User: What surface does this nanobody cover on its target, the sulfur reduction protein DsrE from Burkholderiales?

Target: MKKTVIIQLWQASTQAPQLAATPFFFAAAAAAMDMDVEIHALGASVELFIQDNPARHQTIPPMNRRLSDFIDDAIRAGAKIHACSTAMRDRQLVKEDMIAEFGEIIGMVTMLDRATGDGVTVMTF

Starting nanobody: EVQLVESGGGLVQPGGSLRLSCAASGFSIGGVQRIGWVRRAPGKGEELVARIHPKYGITYYADSVKGRFTISADISKNTAYLQMNSLRVEDTAVYYCARIDYDYDTGTDTMIWGQGTLVTVSS

Reply: It covers a patch of helices and loops where the target's hydrophobic Ile50, Leu93 and Val94 lie among polar residues, including Glu47, Arg89, Arg91, Gln92 and Asp97. All structures here are computed, and the binding outcomes are judged from them rather than measured. Numbering runs sequentially along each chain, without an antibody scheme.

User: What happens in the first step, arginine 34 to glutamate in the binder's CDR1?

Reply: Arg34 lies against the target's Glu96 and forms a salt bridge with it. The variant is predicted to bind much more weakly and cannot be placed reliably. Reversing the charge probably turns attraction into repulsion. The start remains the running best.

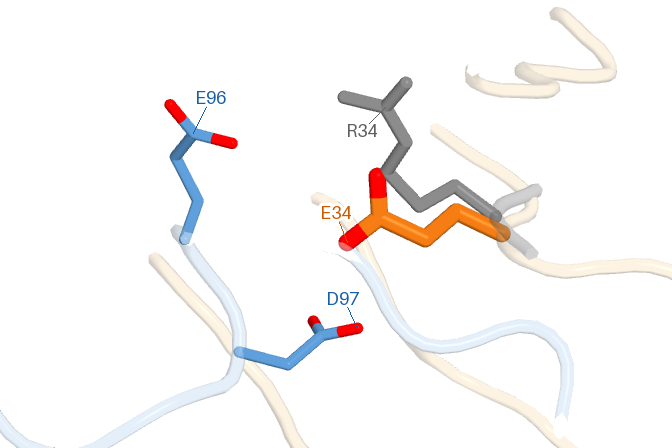
Arginine 34 to glutamate near target Glu96 and Asp97, with the old side chain gray, the new one orange and target residues blue. Throughout, dashed lines are the polar contacts of just the one model drawn; the discussion ignores those that don't recur across predictions.

User: And glycine 30 to histidine?

Reply: Gly30, also in CDR1, makes no lasting contact with the target. Predicted binding is essentially unchanged. The histidine finds no partner either, which may explain why, and it is not kept.

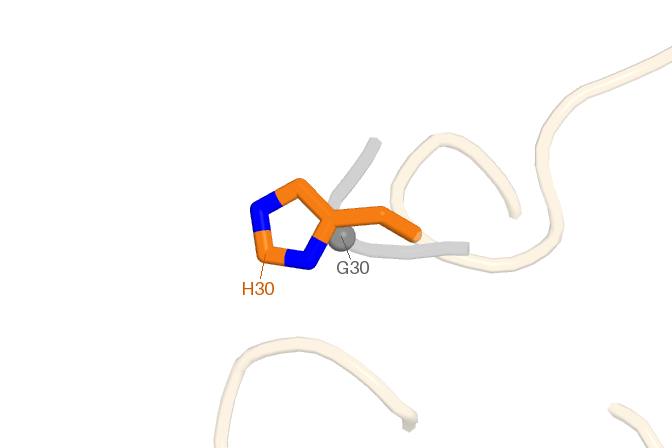
Glycine 30 to histidine, with no target residue near enough to draw.

User: What about valine 32 to proline, tyrosine 102 to tryptophan and tyrosine 104 to glutamate together?

Reply: In CDR1, Val32 grazes target Gln92. In CDR3, Tyr102 rests on target Val94, while Tyr104 lies against target Arg89 and hydrogen bonds to the Leu93 backbone. The combination is predicted to improve binding and becomes the running best.

Pro32 now meets target Arg91, and Trp102 covers Val94 while its own backbone bonds to Gln92. Glu104 only brushes target Ser85 and Arg89. Binder Gln33 loses its packing against Gln92, and Arg34 its salt bridge. A stiffer CDR1 or a larger ring may outweigh those losses, but this step cannot separate the mutations.

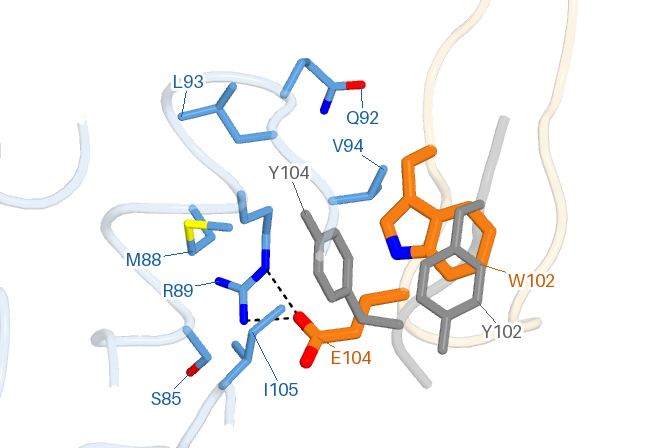
Tyrosine 104 to glutamate and tyrosine 102 to tryptophan, near target Ser85, Arg89, Gln92 and Val94.

User: How does tyrosine 56 to isoleucine fare?

Reply: Tyr56, in CDR2, nestles among target Glu47, Ile50, Arg91 and Leu93 and hydrogen bonds to Glu47. The mutation is predicted to impair binding severely and is dropped. No dependable bound arrangement emerges. A short, branched side chain probably replaces neither the ring nor its hydroxyl.

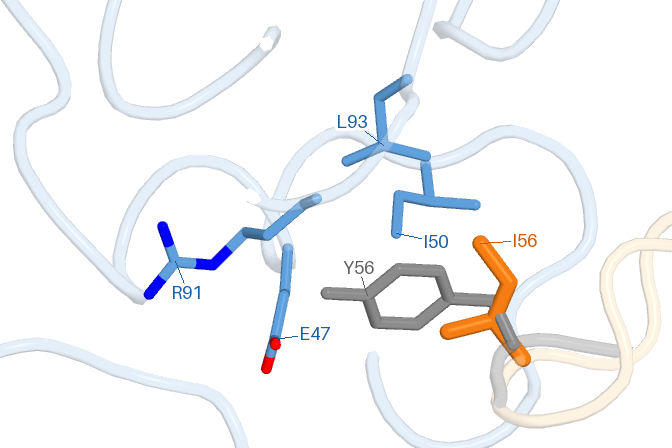
Tyrosine 56 to isoleucine, overlaid on the earlier pose beside target Glu47, Ile50, Arg91 and Leu93.

User: And isoleucine 58 to threonine, in the same loop?

Reply: Ile58 sits against target Ile50 and Asp97. Predicted binding stays about level, so isoleucine remains. Threonine gives up Ile50 but adds a hydrogen bond to Asp97, plausibly an even trade.

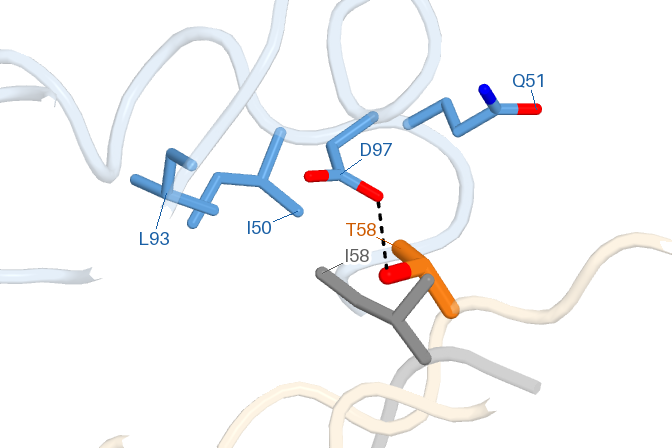
Isoleucine 58 to threonine, near target Ile50, Gln51, Leu93 and Asp97.

User: What if arginine 34 to glutamine, tyrosine 56 to arginine and aspartate 101 to isoleucine are combined?

Reply: Arg34 and CDR3's Asp101 only skim target Gln92, while Tyr56 holds its place by Glu47. This variant is predicted to bind far more weakly and is set aside. Its position on the target is uncertain. Losing Tyr56 is a plausible cause, though no mutation is isolated here.

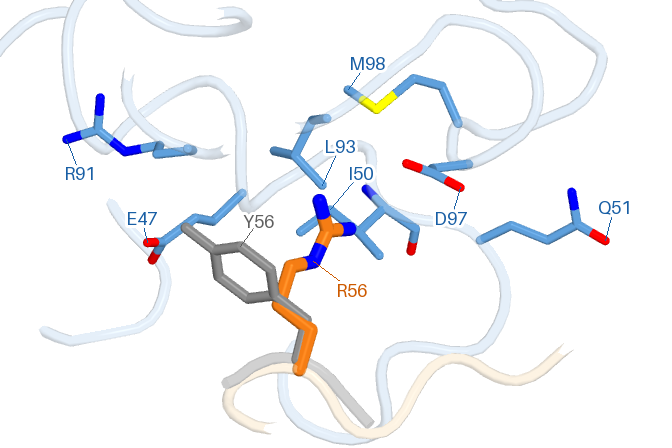
Tyrosine 56 to arginine, overlaid on the earlier pose near target Glu47, Ile50, Arg91 and Leu93.

User: What does tyrosine 56 to phenylalanine do?

Reply: It removes the hydroxyl that bonds to target Glu47. That is predicted to impair binding, so tyrosine stays. The ring keeps the same neighbours, but the Glu47 bond disappears, as does binder His53's bond to the target's Gln92 backbone. The hydroxyl seems to add something beyond packing, perhaps by positioning CDR2.

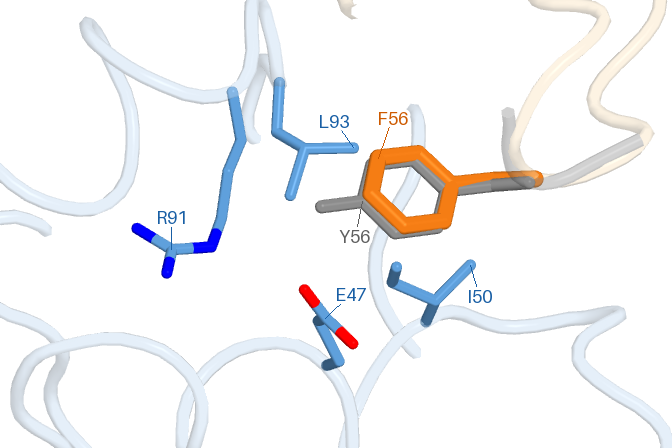
Tyrosine 56 to phenylalanine, among target Glu47, Ile50, Arg91 and Leu93.

User: And tyrosine 56 to leucine?

Reply: Tyr56's neighbours include the target's hydrophobic Ile50 and Leu93. With leucine, the nanobody is predicted to bind much more weakly, and the running best stands. No clear binding mode emerges, suggesting that hydrophobicity without the flat ring and hydroxyl is insufficient.

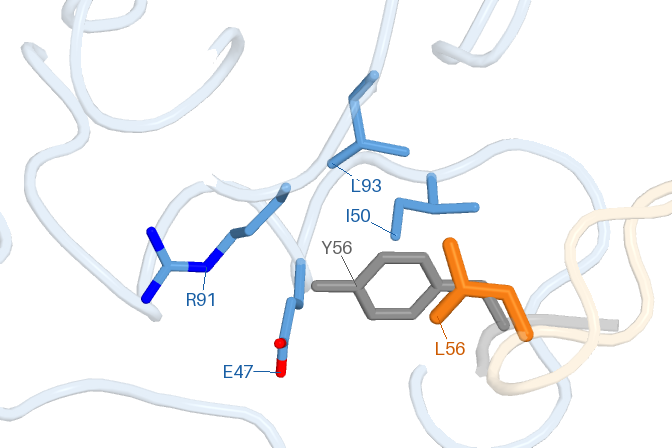
Tyrosine 56 to leucine, overlaid on the earlier pose with target Glu47, Ile50, Arg91 and Leu93.

User: What about glutamate 104 to tyrosine, the starting residue?

Reply: Glu104 makes only glancing contact with target Ser85 and Arg89. The reversion is predicted to bind more tightly and becomes the running best. Tyr104 hydrogen bonds to the target backbone at Met88 and Leu93 and lies against target Met88, Arg89 and Ile105. Its ring and hydroxyl apparently fill a site that glutamate leaves mostly empty, so the earlier triple mutation probably gains despite the glutamate.

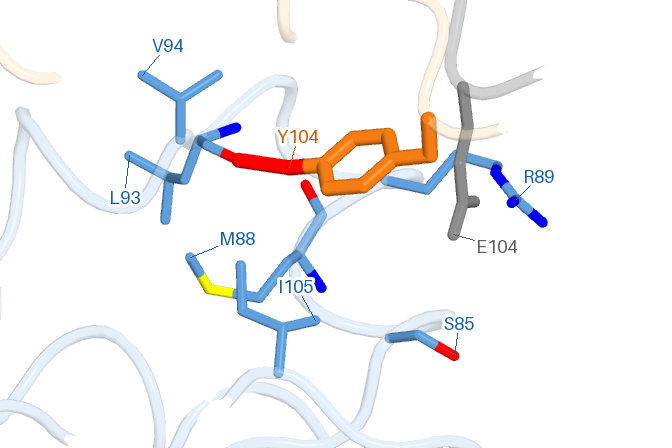
Glutamate 104 to tyrosine, near target Met88, Arg89, Leu93 and Ile105.

User: How does arginine 34 to lysine compare?

Reply: Arg34 lightly touches target Gln92 and Val94 at this point. The swap is predicted to impair binding and is discarded. Lysine rests on Gln92 and bonds to its backbone, but binder His53 loses its own bond there, and Tyr104 stops packing against target Met88. Lysine may disturb its neighbours despite preserving the charge.

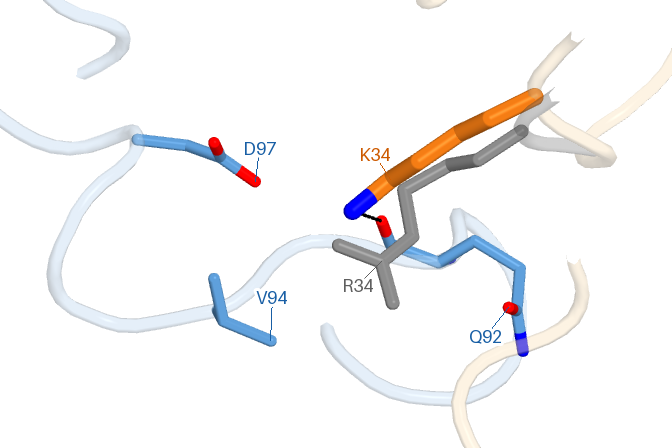
Arginine 34 to lysine, near target Gln92, Val94 and Asp97.

User: And tyrosine 56 to tryptophan?

Reply: Tyr56 still bonds to target Glu47, beside Ile50, Arg91 and Leu93. Tryptophan is predicted to impair binding greatly and is not kept. It touches the same residues without the Glu47 bond, while binder His53 loses its bond to Gln92 and Tyr104 its packing against Met88. The larger ring may shift the surrounding interface.

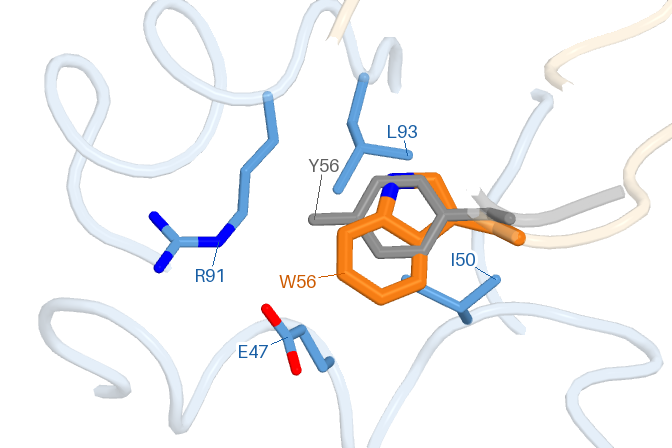
Tyrosine 56 to tryptophan, among target Glu47, Ile50, Arg91 and Leu93.

User: What does tyrosine 56 to leucine do now that Tyr104 is present?

Reply: Tyr56 has the same contacts around target Glu47. Again the variant is predicted to bind far more weakly, has no trustworthy placement and is dropped. Tyr104 apparently cannot compensate for this loss.

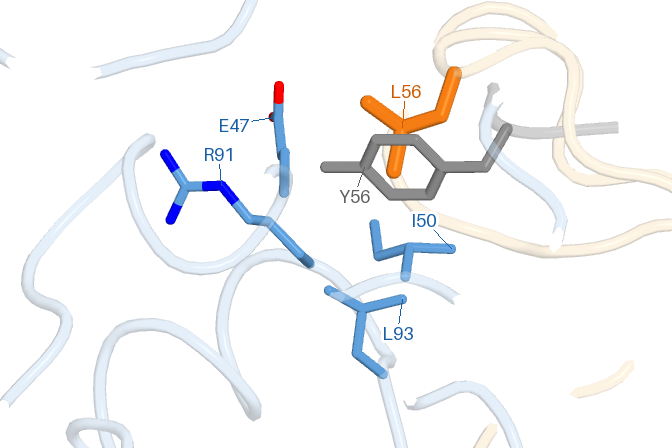
Tyrosine 56 to leucine, near target Glu47, Ile50, Arg91 and Leu93.

User: What about histidine 53 to threonine?

Reply: His53, in CDR2, hydrogen bonds to the target backbone at Arg91 and Gln92 and leans on Gln92. The mutation is predicted to impair binding, so histidine stays. Threonine makes no persistent contact, probably because it is too short to reach.

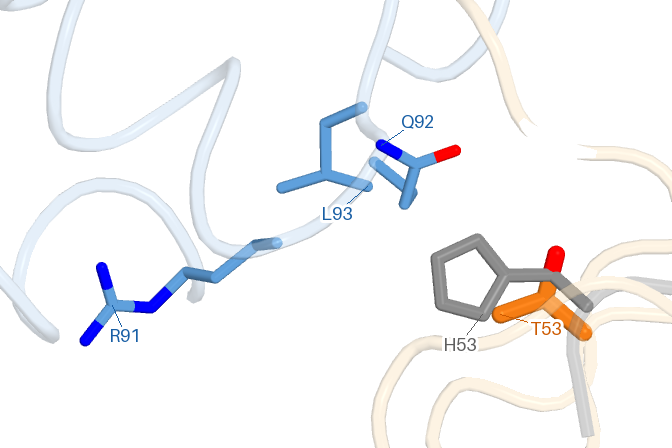
Histidine 53 to threonine, near target Arg91, Gln92 and Leu93.

User: And aspartate 101 to isoleucine by itself?

Reply: Asp101 just grazes target Gln92. This variant is predicted to bind more tightly and becomes the running best. Isoleucine also only grazes Gln92, so its own contacts do not explain the gain. Elsewhere, binder Arg34 gains a bond to the Gln92 backbone and a salt bridge with target Asp97, although Tyr104 loses its packing against Met88. Removing a negative charge may free Arg34 to face the target.

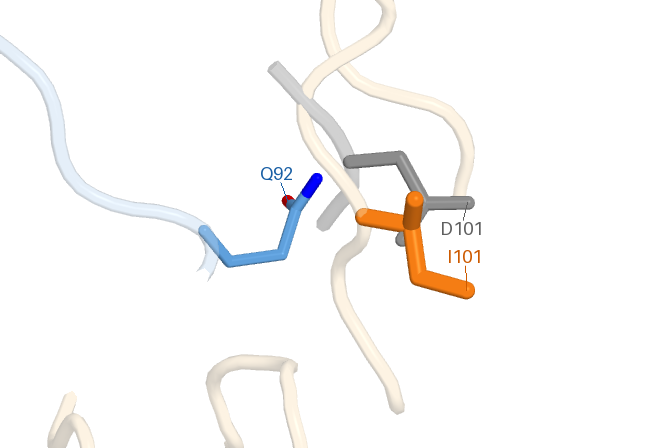
Aspartate 101 to isoleucine, beside target Gln92.

User: How does proline 32 to arginine fare?

Reply: Pro32 rests against target Arg91 and Gln92. Arginine is predicted to impair binding, so proline remains. The new residue instead meets target Asp90 and bonds to its backbone, which seemingly does not repay the loss of proline's fit and stiffness.

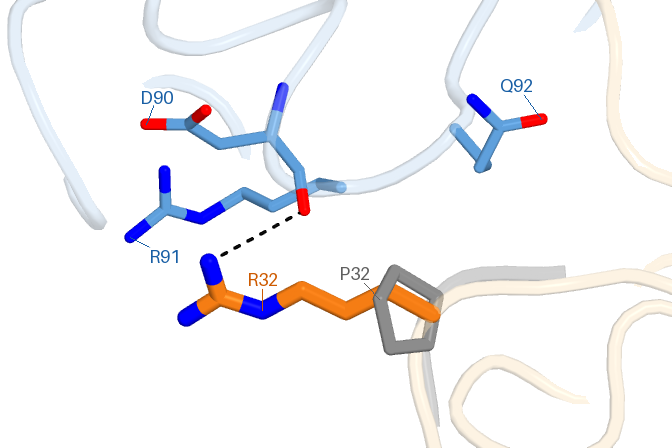
Proline 32 to arginine, near target Asp90, Arg91 and Gln92.

User: And proline 32 to glycine?

Reply: This removes the ring lying against target Arg91 and Gln92. The variant is predicted to bind much more weakly and is set aside. Glycine scarcely reaches either residue, and binder Arg34 loses its links to Gln92 and Asp97. A more flexible CDR1 could account for both effects.

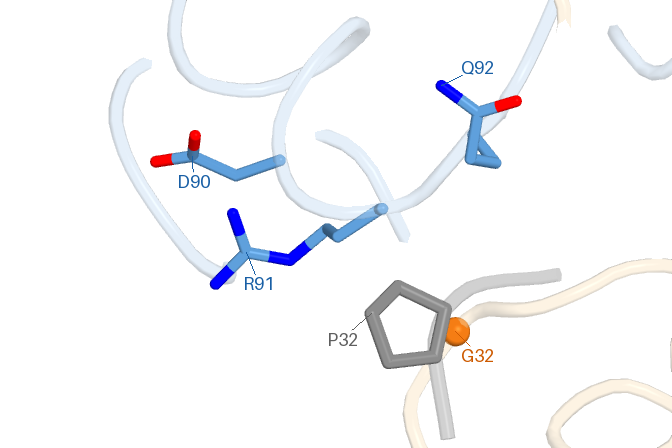
Proline 32 to glycine, near target Asp90, Arg91 and Gln92.

User: What about histidine 53 to phenylalanine, tyrosine 56 to phenylalanine and tryptophan 102 to tyrosine in one step?

Reply: His53 bonds to the target backbone at Arg91 and Gln92, and Tyr56 to Glu47. Trp102 covers target Val94 and bonds through its backbone to Gln92. Together the mutations are predicted to impair binding and are not kept. Both phenylalanines touch the target without those hydrogen bonds, whereas Tyr102 preserves tryptophan's contacts. The missing bonds are a likely cause, though each mutation's share is unknown.

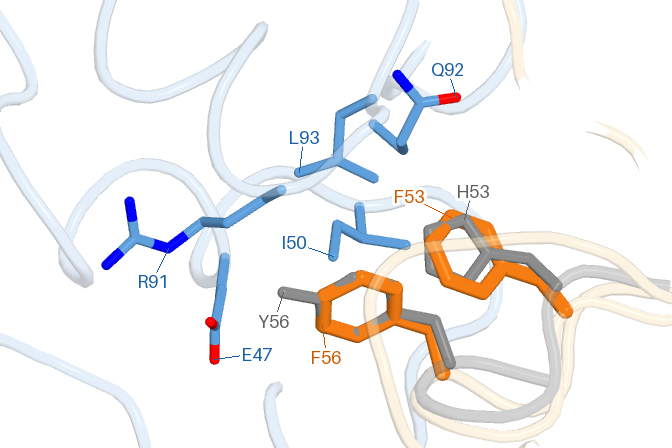
Tyrosine 56 to phenylalanine and histidine 53 to phenylalanine, near target Glu47, Ile50, Arg91, Gln92 and Leu93.

User: And tyrosine 56 to lysine?

Reply: Tyr56 bonds to target Glu47, with its ring against Ile50, Arg91 and Leu93. Lysine is predicted to impair binding severely, leaving the running best unchanged. The variant has no well-defined placement. A charge that could pair with Glu47 appears to be no substitute for the ring and hydroxyl.

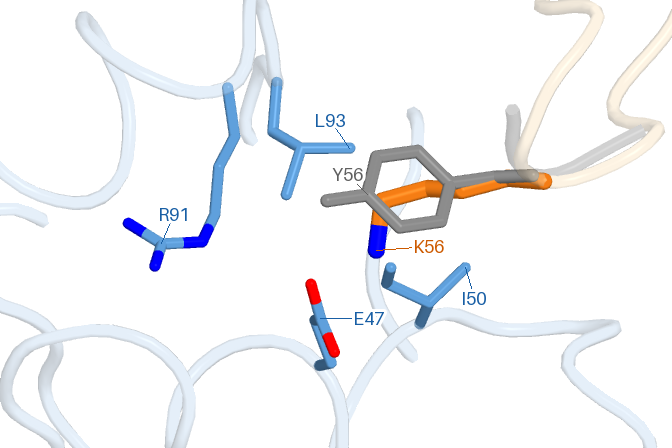
Tyrosine 56 to lysine, overlaid on the earlier pose beside target Glu47, Ile50, Arg91 and Leu93.

User: Which design is best overall?

Reply: It carries valine 32 to proline, aspartate 101 to isoleucine and tyrosine 102 to tryptophan. It is predicted to bind far more tightly than the start, with a confidently modelled interface.

Its sequence is: EVQLVESGGGLVQPGGSLRLSCAASGFSIGGPQRIGWVRRAPGKGEELVARIHPKYGITYYADSVKGRFTISADISKNTAYLQMNSLRVEDTAVYYCARIIWDYDTGTDTMIWGQGTLVTVSS

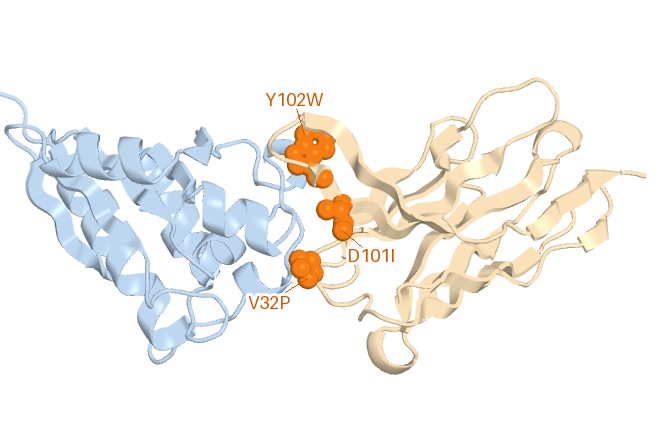
The whole final complex, with the target pale blue, the binder pale orange and side chains that differ from the start as orange spheres.

User: What does this target want from a binder?

Reply: The predictions favor rings that combine close packing with hydrogen bonds. Binder position 56 calls for tyrosine, which reaches target Glu47 from among Ile50, Arg91 and Leu93. Tyrosine at 104 and histidine at 53 engage the target backbone between Met88 and Leu93.

Around them, the predictions favor proline at 32, arginine at 34 facing target Asp97, and isoleucine over aspartate at 101. An aromatic residue at 102 covers target Val94, although tryptophan's advantage is never isolated. Binder Asp105 pairs with target Arg89 but is never varied, while position 30 tolerates histidine and 58 threonine.

The changes to avoid most are aliphatic, positively charged or oversized side chains at 56, glycine at 32 and a negative charge at 34. Even conservative swaps, such as phenylalanine at 56 or lysine at 34, are predicted to impair binding.